The target is a LysR family transcriptional regulator from Chloroflexota, or possibly one domain of it.

Target sequence: MQDGITGELEWQMPRSQSPASSQPDPLRLRVKVWLERGDEVVLSEYRAQLLEAVAERGSVAAAAEALSLPVRTAWKKLREMEAAAGIPLLESGSGGSAGGRSTLTPEAHAMVEAFRRVAGPASDAAERGFADERRRFPR

Starting minibinder: MSDDEILRRFRNLPIDLVVEADGKRLGVVPDPDDPDVAYVVVRTPSGVLYRRVSLDNLHAIIDEGAEFGFSEEAYDRLMKAADKRFKI

Here is the predicted structure of the unmutated complex.
């Protein structure tokens, strides 16, 4: 097997044990937040980042590159999100010409912004609640 | 996570986070202490290799792991299972 096939990504052989940290970090409660319909993910942190990158970069291919994501995977996730959400996420005319331009629909923008407005505060509330409970749990 | 622990967890992965073919094994090992990190591990007859990845790079790294001779169907199944497991 050849090392450094891509030049930017290297696979490693397992080696001897890495040193353990000598500075234990404090306990943190962490949460992940996602929007789903049935068993299908509609939005997650990752999917929100994808939509935001499309909006920022103006194409799915450029967004995929910025996120180190295969272009076909980015399109597959977009189609999955559209199916699960039941709304179009990209304006018509995206990706078909030599330019490859893509623009989010107003509905997609609204969905991502609503997700961001709720997910951050929800995570913060959970962390603060655990900080209160930690006084009752040692460490 | 130590290399020994990565290998131990790799051997014990649930079937939906593993694909196997022709004496090869590709799997995704969650980091038990960091919910944003996983390890993509490939075992071939010539040895074991892994990559530590953030979840936002997971598909790219699984795609590279598929270069070790797994079918597109097996690769797609692993990616879908990872999405479901990690909510990505």
């Amino acid at each position: 097997m050849q090392d450094g096939i891509t030049g930017e990504l290297e696979w490693q052989m397992p080696r001897s044990q890495s040193p353990a940290s000598s500075q234990p970090d404090p306990l943190r409660l962490r949460v992940k937040v996602w929007l789903e319909r049935g068993d299908e993910v509609v939005l997650s942190e990752y999917r929100a980042q994808l939509l935001e990158a499309v909006a920022e970069r103006g194409s799915v291919a450029a967004a995929a590159e910025a996120l180190s994501l295969p272009v076909r995977t980015a399109w597959k996730k977009l189609r999955e999100m559209e199916a699960a959400a039941g709304i179009p996420l990209l304006e018509s005319g995206s990706g078909g010409s030599a330019g490859g331009r893509s623009t989010l629909t107003p509905e997609a923008h609204a969905m991502v912004e609503a997700f961001r407005r709720v997910a951050g505060p929800a995570s913060d509330a959970a962390e603060r609640g655990f900080a209160d409970e930690r006084r009752r749990f040692p460490r | 996570m130590s290399d020994d622990e990565i290998l131990r967890r790799f051997r014990n992965l649930p079937i939906d986070l593993v694909v196997e073919a022709d004496g090869k094994r590709l799997g995704v090992v969650p980091d038990p202490d960091d919910p944003d990190v996983a390890y993509v591990v490939v075992r071939t007859p010539s040895g074991v290799l892994y990559r530590r990845v953030s979840l936002d790079n997971l598909h790219a790294i699984i795609d590279e792991g598929a270069e070790f001779g797994f079918s597109e169907e097996a690769y797609d199944r692993l990616m879908k299972a990872a999405d479901k497991r990690f909510k990505i």

All structures and outcomes here come from computational prediction and an assessment of the modelled interface, not from measurement.

The first candidate makes the mutations Val40→Ile, Arg51→Lys and Asp63→Ser in the binder, and the modelled interface deteriorates. In the starting design, Val40 and Arg51 sit on strands and rest against the target's Trp11, with Arg51 also reaching Leu9 and Glu10. Asp63, in the binder's second helix, lies against the target's Pro70. The strand changes look mild, but isoleucine needs extra room and lysine lacks arginine's flat, stackable tip. The candidate cannot be placed reliably on the target, so these are only possible causes.

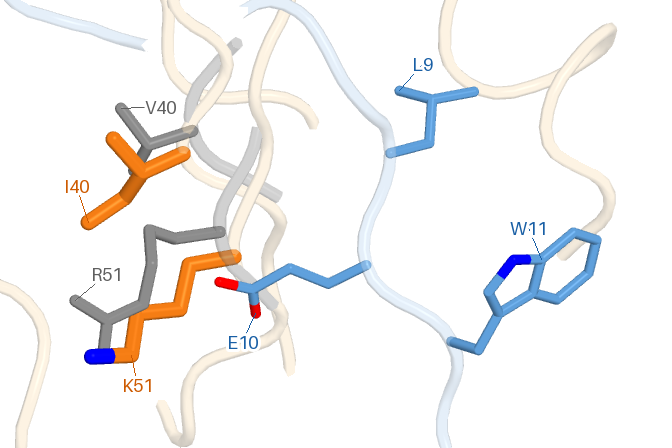
Arg51→Lys and Val40→Ile beside the target's Leu9, Glu10 and Trp11, with old side chains in gray, new ones in orange and target residues in blue. Here and below, any dashes link polar atoms that lie close in one sampled model; the text counts only contacts that most of the models share.

Asn57→Arg and Glu64→Phe, both in the second helix, leave predicted affinity essentially unchanged, and the starting design is kept. Asn57 had no lasting contact, whereas arginine hydrogen-bonds to the target's Ser68 and the backbone of Leu67. Phenylalanine gives up Glu64's hydrogen bond to the target's Trp11 and finds no steady replacement. Elsewhere, the binder's Asp63 gains a hydrogen bond to Thr73, while its His59 leaves Leu69 and its Ile88 loses a backbone bond to Lys77. Gains and losses appear to cancel.

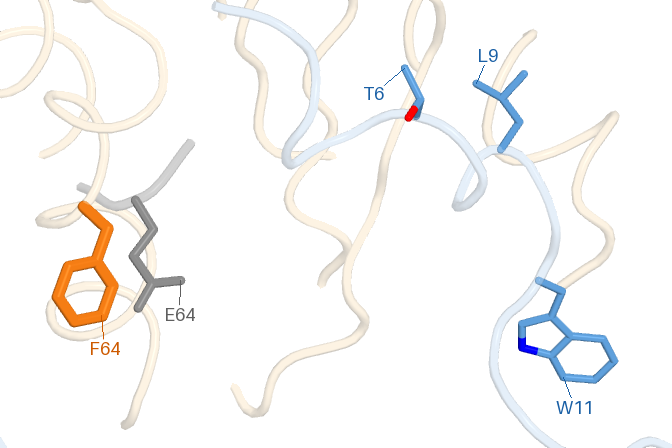
Glu64→Phe, shown with the target's Thr6, Leu9 and Trp11.

With Val40→Tyr and Lys87→Glu, predicted affinity falls, and the binder's position becomes uncertain. Tyrosine puts a large ring where a compact valine met the target's Trp11. Lys87, in the binder's tail, had been lying against the target's Trp34, and reversing its charge near the target's Glu36, Asp39 and Glu40 could invite repulsion.

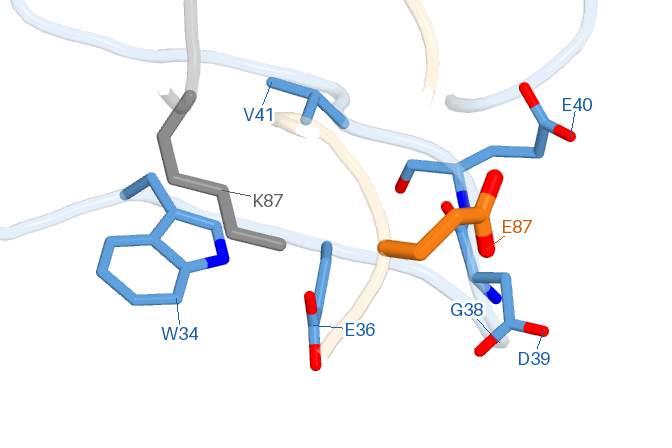
Lys87→Glu, laid onto the earlier design's pose, with the target's Trp34, Glu36, Asp39, Glu40 and Val41.

The next candidate combines Leu49→Met, Asp63→Ala and Lys84→Glu. Its modelled interface deteriorates, with no dependable binding mode. Leu49, on the binder's fourth strand, nestled among the target's Met1, Trp11 and Met13, and a more flexible methionine may fill that space less well. Alanine offers less to the target's Pro70, while glutamate puts a negative charge where Lys84 touched the target's Asp39.

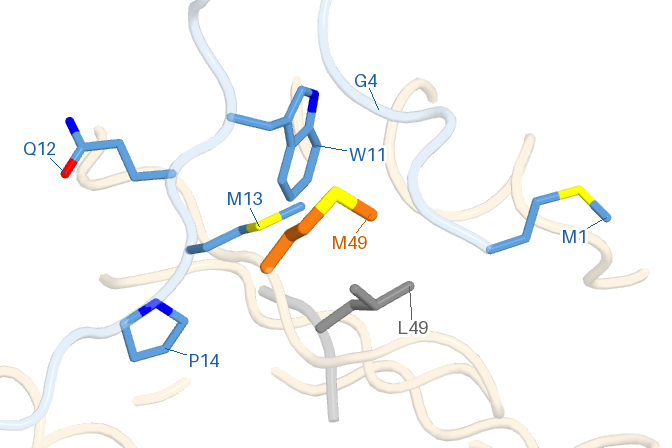
Leu49→Met among the target's Met1, Trp11, Gln12, Met13 and Pro14.

Val40→Met together with Ile61→Tyr lowers predicted affinity. Both original side chains touch the target's Trp11, one from a strand and one from the second helix. Both replacements are longer, so crowding around the tryptophan is plausible, although the predicted pose is too uncertain to confirm it.

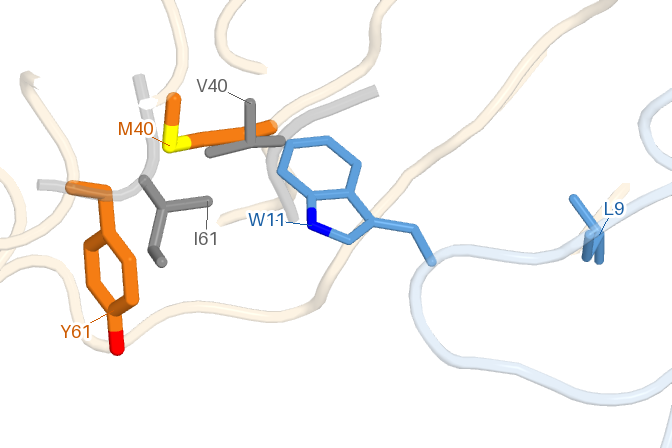
Val40→Met and Ile61→Tyr around the target's Leu9 and Trp11.

When Asp63→Ala, Glu67→Asp and Phe86→Leu are made together, the modelled interface deteriorates and no clear placement emerges. Position 63 loses most of the side chain that met the target's Pro70. The binder's Glu67 had no regular partner, and its Phe86 bonded to the target's Lys32 through the backbone, which leucine shares. These contacts offer little explanation for the decline.

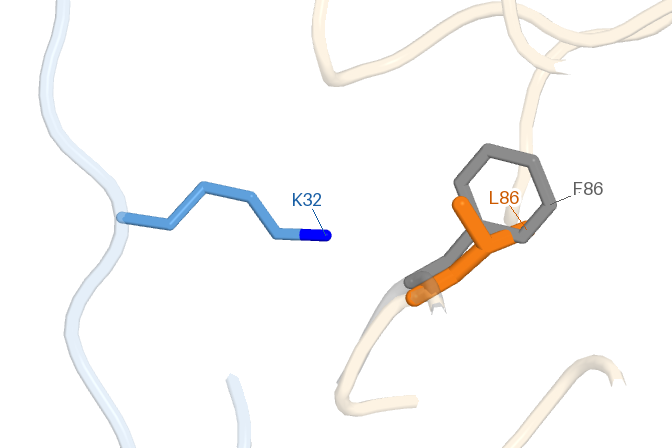
Phe86→Leu next to the target's Lys32.

Another candidate carries Leu7→Phe and Ile88→Gln, and predicted affinity drops. Leu7, in the first helix, sat against the target's Pro14. Ile88 ends the binder chain, leaning on the target's Tyr46 while its backbone hydrogen-bonds to Arg47 and Lys77. A stiff phenyl ring may fit the proline poorly, or a polar glutamine may suit the tyrosine less well, but there is no trustworthy pose to decide between them.

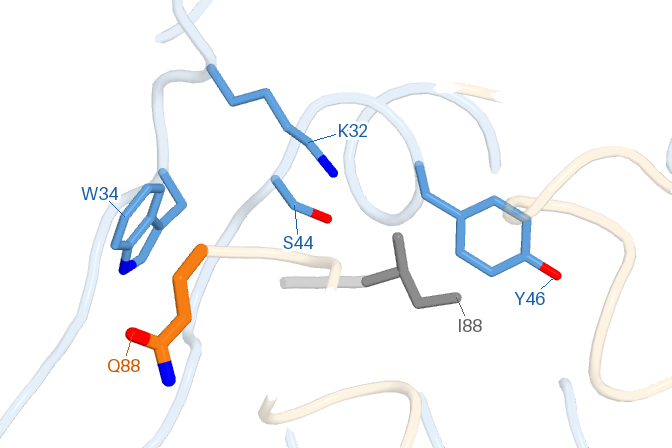
Ile88→Gln, laid onto the earlier design's pose, with the target's Lys32, Trp34, Ser44 and Tyr46.

Leu49→Trp and Asp56→Val weaken the modelled interface, leaving the binder's placement in doubt. Tryptophan is much bulkier than the leucine that fitted between the target's Met1, Trp11 and Met13. Valine replaces an aspartate that touched the target's Tyr46, and its branched shape is generally a poor match for a helix. Adding hydrophobic surface is evidently not enough here.

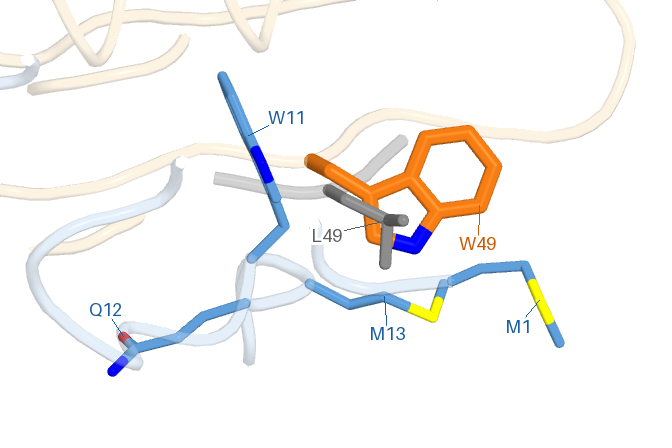
Leu49→Trp beside the target's Met1, Trp11, Gln12 and Met13.

Next come Gly65→Ala, Asp83→Glu and Lys87→Arg. Predicted affinity falls, and the complex is not predicted with confidence. The binder's Gly65 made no steady contact. Its Asp83 formed a salt bridge with the target's Lys77 while sitting near the like-charged Glu80, and its Lys87 rested on Trp34. Every charge is preserved, which suggests that side-chain length or shape matters at one or more of these sites.

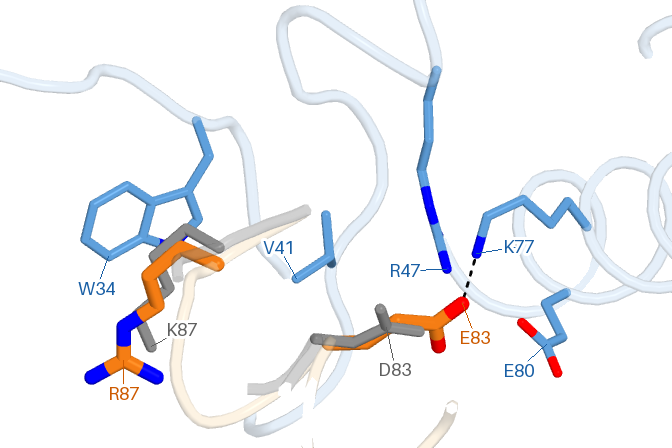
Lys87→Arg and Asp83→Glu with the target's Trp34, Val41, Arg47, Lys77 and Glu80.

With Ser46→Ala, Glu64→Ala and Met79→Arg, the modelled interface improves, and this candidate becomes the best design so far. The binder's loop position 46 has no steady contact before or after, and Ala64 gives up the hydrogen bond to the target's Trp11. The visible gain is in the third helix. Met79 only grazed the target's Thr73, whereas arginine lies along Lys76 and forms a salt bridge with Glu80. That charge pair is the likeliest contributor, though the alanines may also help.

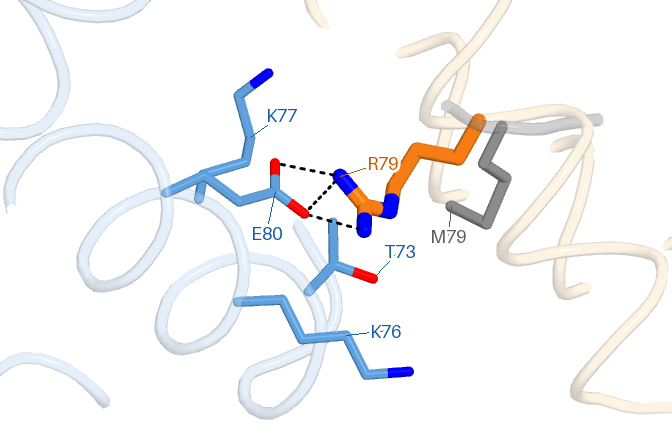
Met79→Arg facing the target's Thr73, Lys76, Lys77 and Glu80.

Adding Asn57→Glu and Lys80→Arg raises predicted affinity, and both mutations are carried forward. The binder's Asn57 had been brushing the target's Ser68, and glutamate makes no lasting contact. Arg80 touches the target's Glu80, just as the lysine did. Elsewhere, the binder's Lys87 gains a backbone hydrogen bond to Ser44, while its Arg51, Leu55 and Asp83 lose contacts with Leu9, Tyr46 and Arg47, respectively. These shifts do not clearly account for the gain.

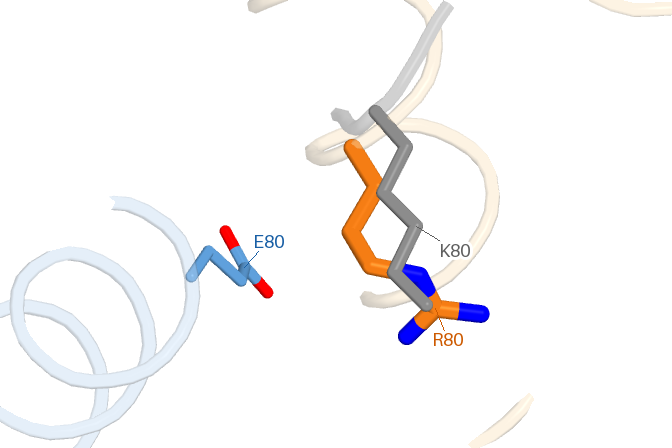
The binder's Lys80→Arg beside the target's Glu80.

Ala64→Val and Arg79→Val send predicted affinity sharply down. In the best design so far, Ala64 has settled against the target's Trp11, and Arg79 pairs with Glu80 despite the nearby positive charge of Lys77. Neither valine holds a steady contact. The binder's His59 also slides from the target's Ser68 and Pro70 to Leu69 and Thr73. Losing the salt bridge probably hurts, and putting valines into two helices may add to the cost.

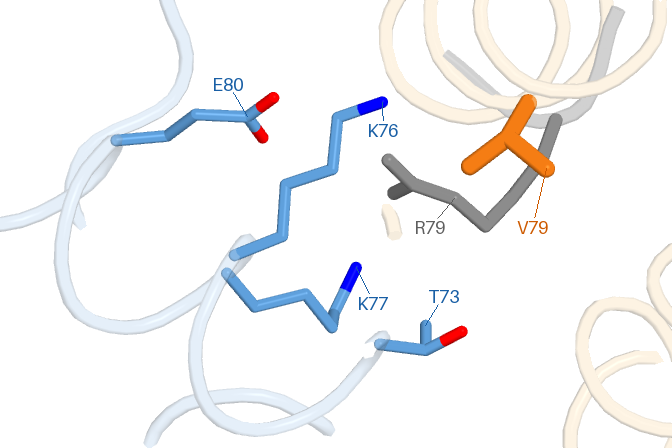
Arg79→Val opposite the target's Thr73, Lys76, Lys77 and Glu80.

The following candidate has His59→Arg, Arg80→Tyr and Ile88→Asp, and its modelled interface deteriorates greatly, with no convincing pose. His59 had hydrogen-bonded to the backbone of the target's Ser68 and touched Pro70, a fit that a longer arginine may not reproduce. Tyrosine removes a positive charge beside the target's Glu80, and aspartate takes away the hydrophobic side chain that met its Tyr46. The blame cannot be divided among them.

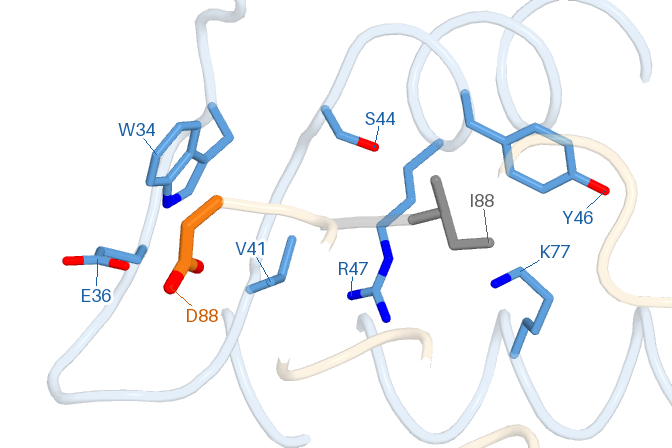
Ile88→Asp, laid onto the earlier design's pose, with the target's Trp34, Ser44, Tyr46, Arg47 and Lys77.

After Asp56→Glu and Lys84→Tyr, predicted affinity falls steeply and the docking is unreliable. Glutamate lengthens the side chain that touched the target's Tyr46. The more obvious loss is the binder's Lys84, which by now forms salt bridges with the target's Asp39 and Glu40. An uncharged tyrosine cannot provide those.

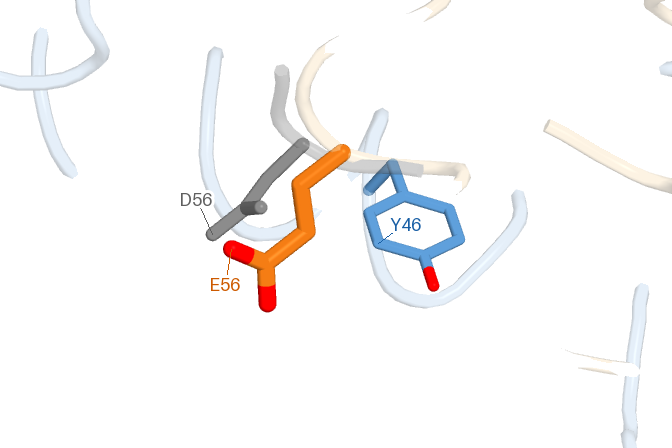
Asp56→Glu next to the target's Tyr46.

Asp4→Glu with Lys87→Arg makes the modelled interface deteriorate. Asp4, in the first helix, only skimmed the target's Arg15 and Ser16, and glutamate has no regular partner. Arg87 still meets the target's Trp34, but lacks the lysine's contact with Val41 and its backbone hydrogen bond to Ser44. This hints that the tail sits better with lysine, even though the charge is the same.

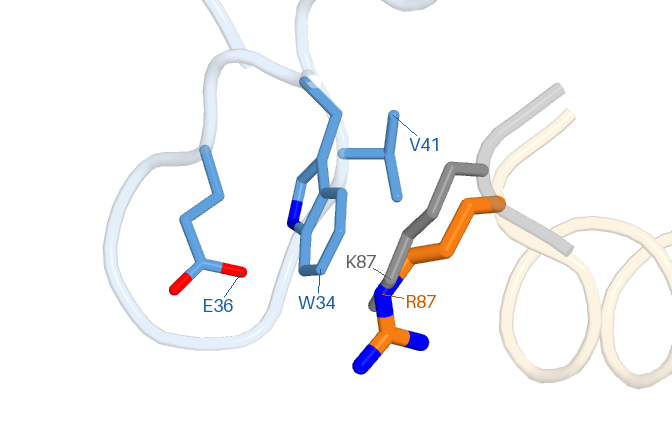
Lys87→Arg with the target's Trp34, Glu36 and Val41.

Pairing Arg79→Lys with Lys84→Ser brings a large fall in predicted affinity, and the binder no longer has a well-defined position. Lysine keeps the charge at position 79 but has less reach toward the target's Glu80. Serine is short and neutral, so it cannot form salt bridges with the target's Asp39 and Glu40. Either change could loosen the third helix's hold.

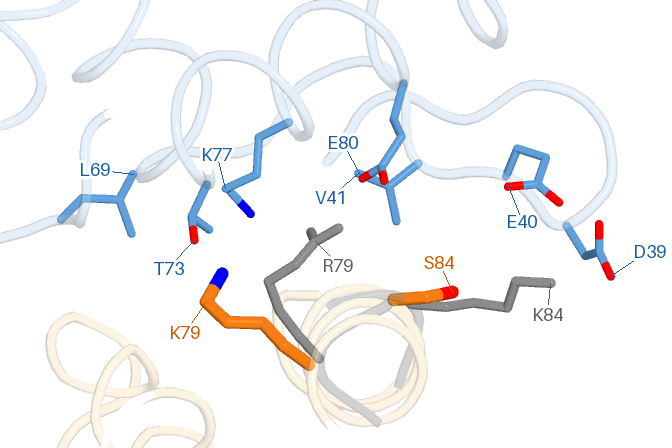
Arg79→Lys and Lys84→Ser, laid onto the earlier design's pose, with the target's Asp39, Glu40, Thr73, Lys77 and Glu80.

A candidate with Asp36→Gln and Ile88→Gln shows a marked deterioration of the modelled interface, and its pose is doubtful. Asp36, in a binder loop, formed a salt bridge with the target's Arg30, which neutral glutamine cannot do. At the chain's end, a polar side chain again replaces the isoleucine against the target's Tyr46, and may be a poorer partner for that ring.

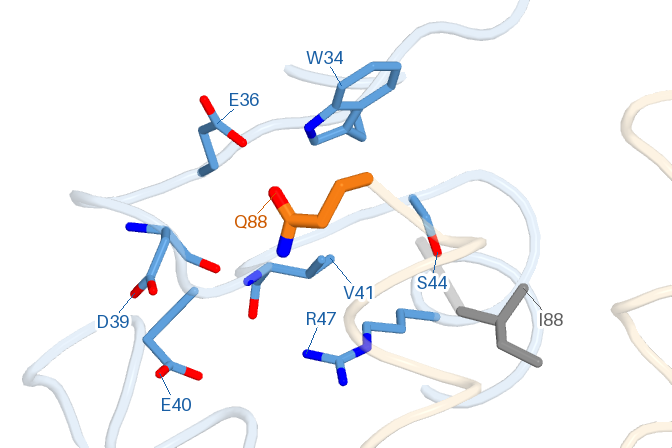
Ile88→Gln, laid onto the earlier design's pose, with the target's Trp34, Asp39, Glu40, Ser44 and Arg47.

With Val48→Gln and Ile61→Ala, predicted affinity rises, making this the best design so far. On the fourth strand, Gln48 keeps valine's contact with the target's Pro14. Ile61 had lost steady contact with the target, and the smaller alanine just brushes Trp11. Meanwhile the binder's His59 leaves the target's Ser68 and Pro70 for Leu69, Thr73 and Lys77. Less bulk at position 61 may let the helix settle differently, but His59 moved similarly in the Ala64→Val, Arg79→Val candidate, so that shift alone does not explain the gain.

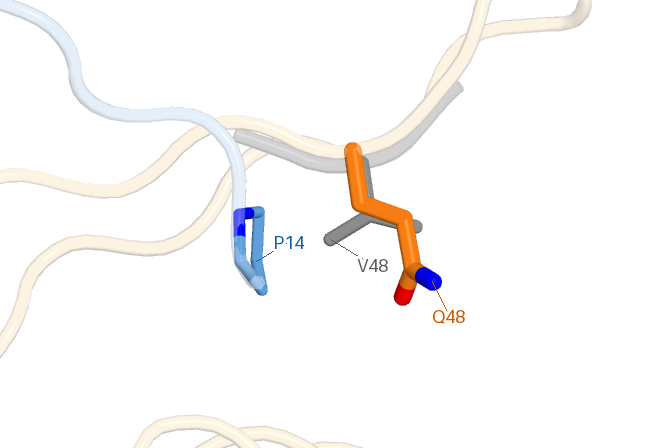
Val48→Gln against the target's Pro14.

Arg79→Met and Lys87→Gly cause predicted affinity to plunge, with no reliable placement, and neither is kept. Returning to methionine removes the charge that paired with the target's Glu80. Glycine removes the side chain resting on the target's Trp34 and probably makes the tail floppier. The starting design held a pose with methionine at position 79, so the glycine may well share the responsibility.

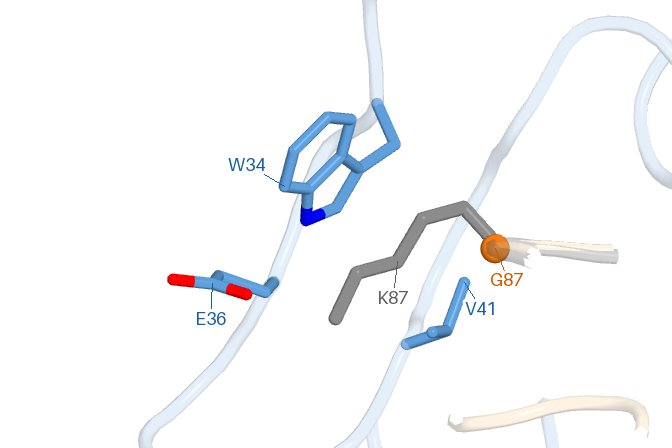
Lys87→Gly, laid onto the earlier design's pose, with the target's Trp34, Glu36 and Val41.

The best design overall carries Ser46→Ala, Val48→Gln, Asn57→Glu, Ile61→Ala, Glu64→Ala, Met79→Arg and Lys80→Arg. Its interface is predicted with confidence, and its predicted affinity is far above that of the start.

Final sequence: MSDDEILRRFRNLPIDLVVEADGKRLGVVPDPDDPDVAYVVVRTPAGQLYRRVSLDELHAAIDAGAEFGFSEEAYDRLRRAADKRFKI

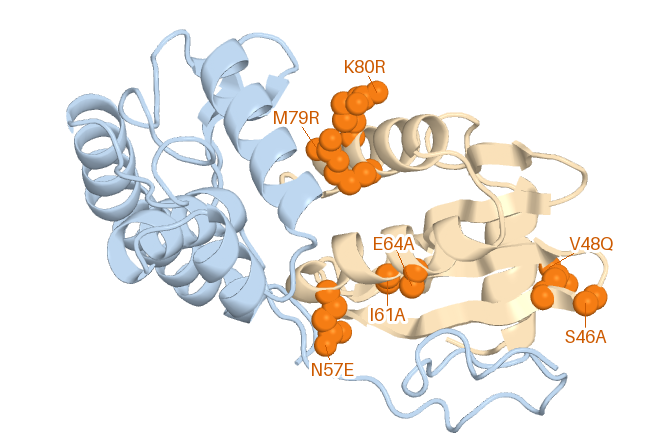
The whole final complex, with the target in pale blue, the binder in pale orange and side chains that differ from the start as orange spheres.

The predictions favor a snug, largely hydrophobic cradle for the target's Trp11, made by the binder's Val40, Val42, Leu49, Arg51 and Phe68, with small alanines nearby at 61 and 64. Alongside it, the binder's Tyr50 pairs backbone to backbone with Gln12, its Leu7 and Gln48 cover Pro14, and its Asp3 bonds to the backbone of Arg15.

They also favor charges matched to each patch of the target. The binder's acidic Asp34 and Asp36 meet Arg30, its Asp63 and Glu72 meet Arg72, its Asp76 meets Lys76, and its Asp83 meets Arg47 and Lys77. Basic residues face the target's acids, with the binder's Arg79 and Arg80 at Glu80 and its Lys84 at Asp39 and Glu40. In the binder's tail, the preference is for lysine at 87 against the target's Trp34 and hydrophobic isoleucine at 88 against Tyr46.

Since the mutations came in groups, the warnings are inferences. The predictions argue against larger side chains at binder positions 40, 49 and 61, against removing the positive charge at 79 or 84, and against polar residues at 88. Even swaps that keep the charge, such as Lys87→Arg or Arg79→Lys, appear only in candidates with lower predicted affinity, so this target seems to want the right reach and shape as well as the right charge.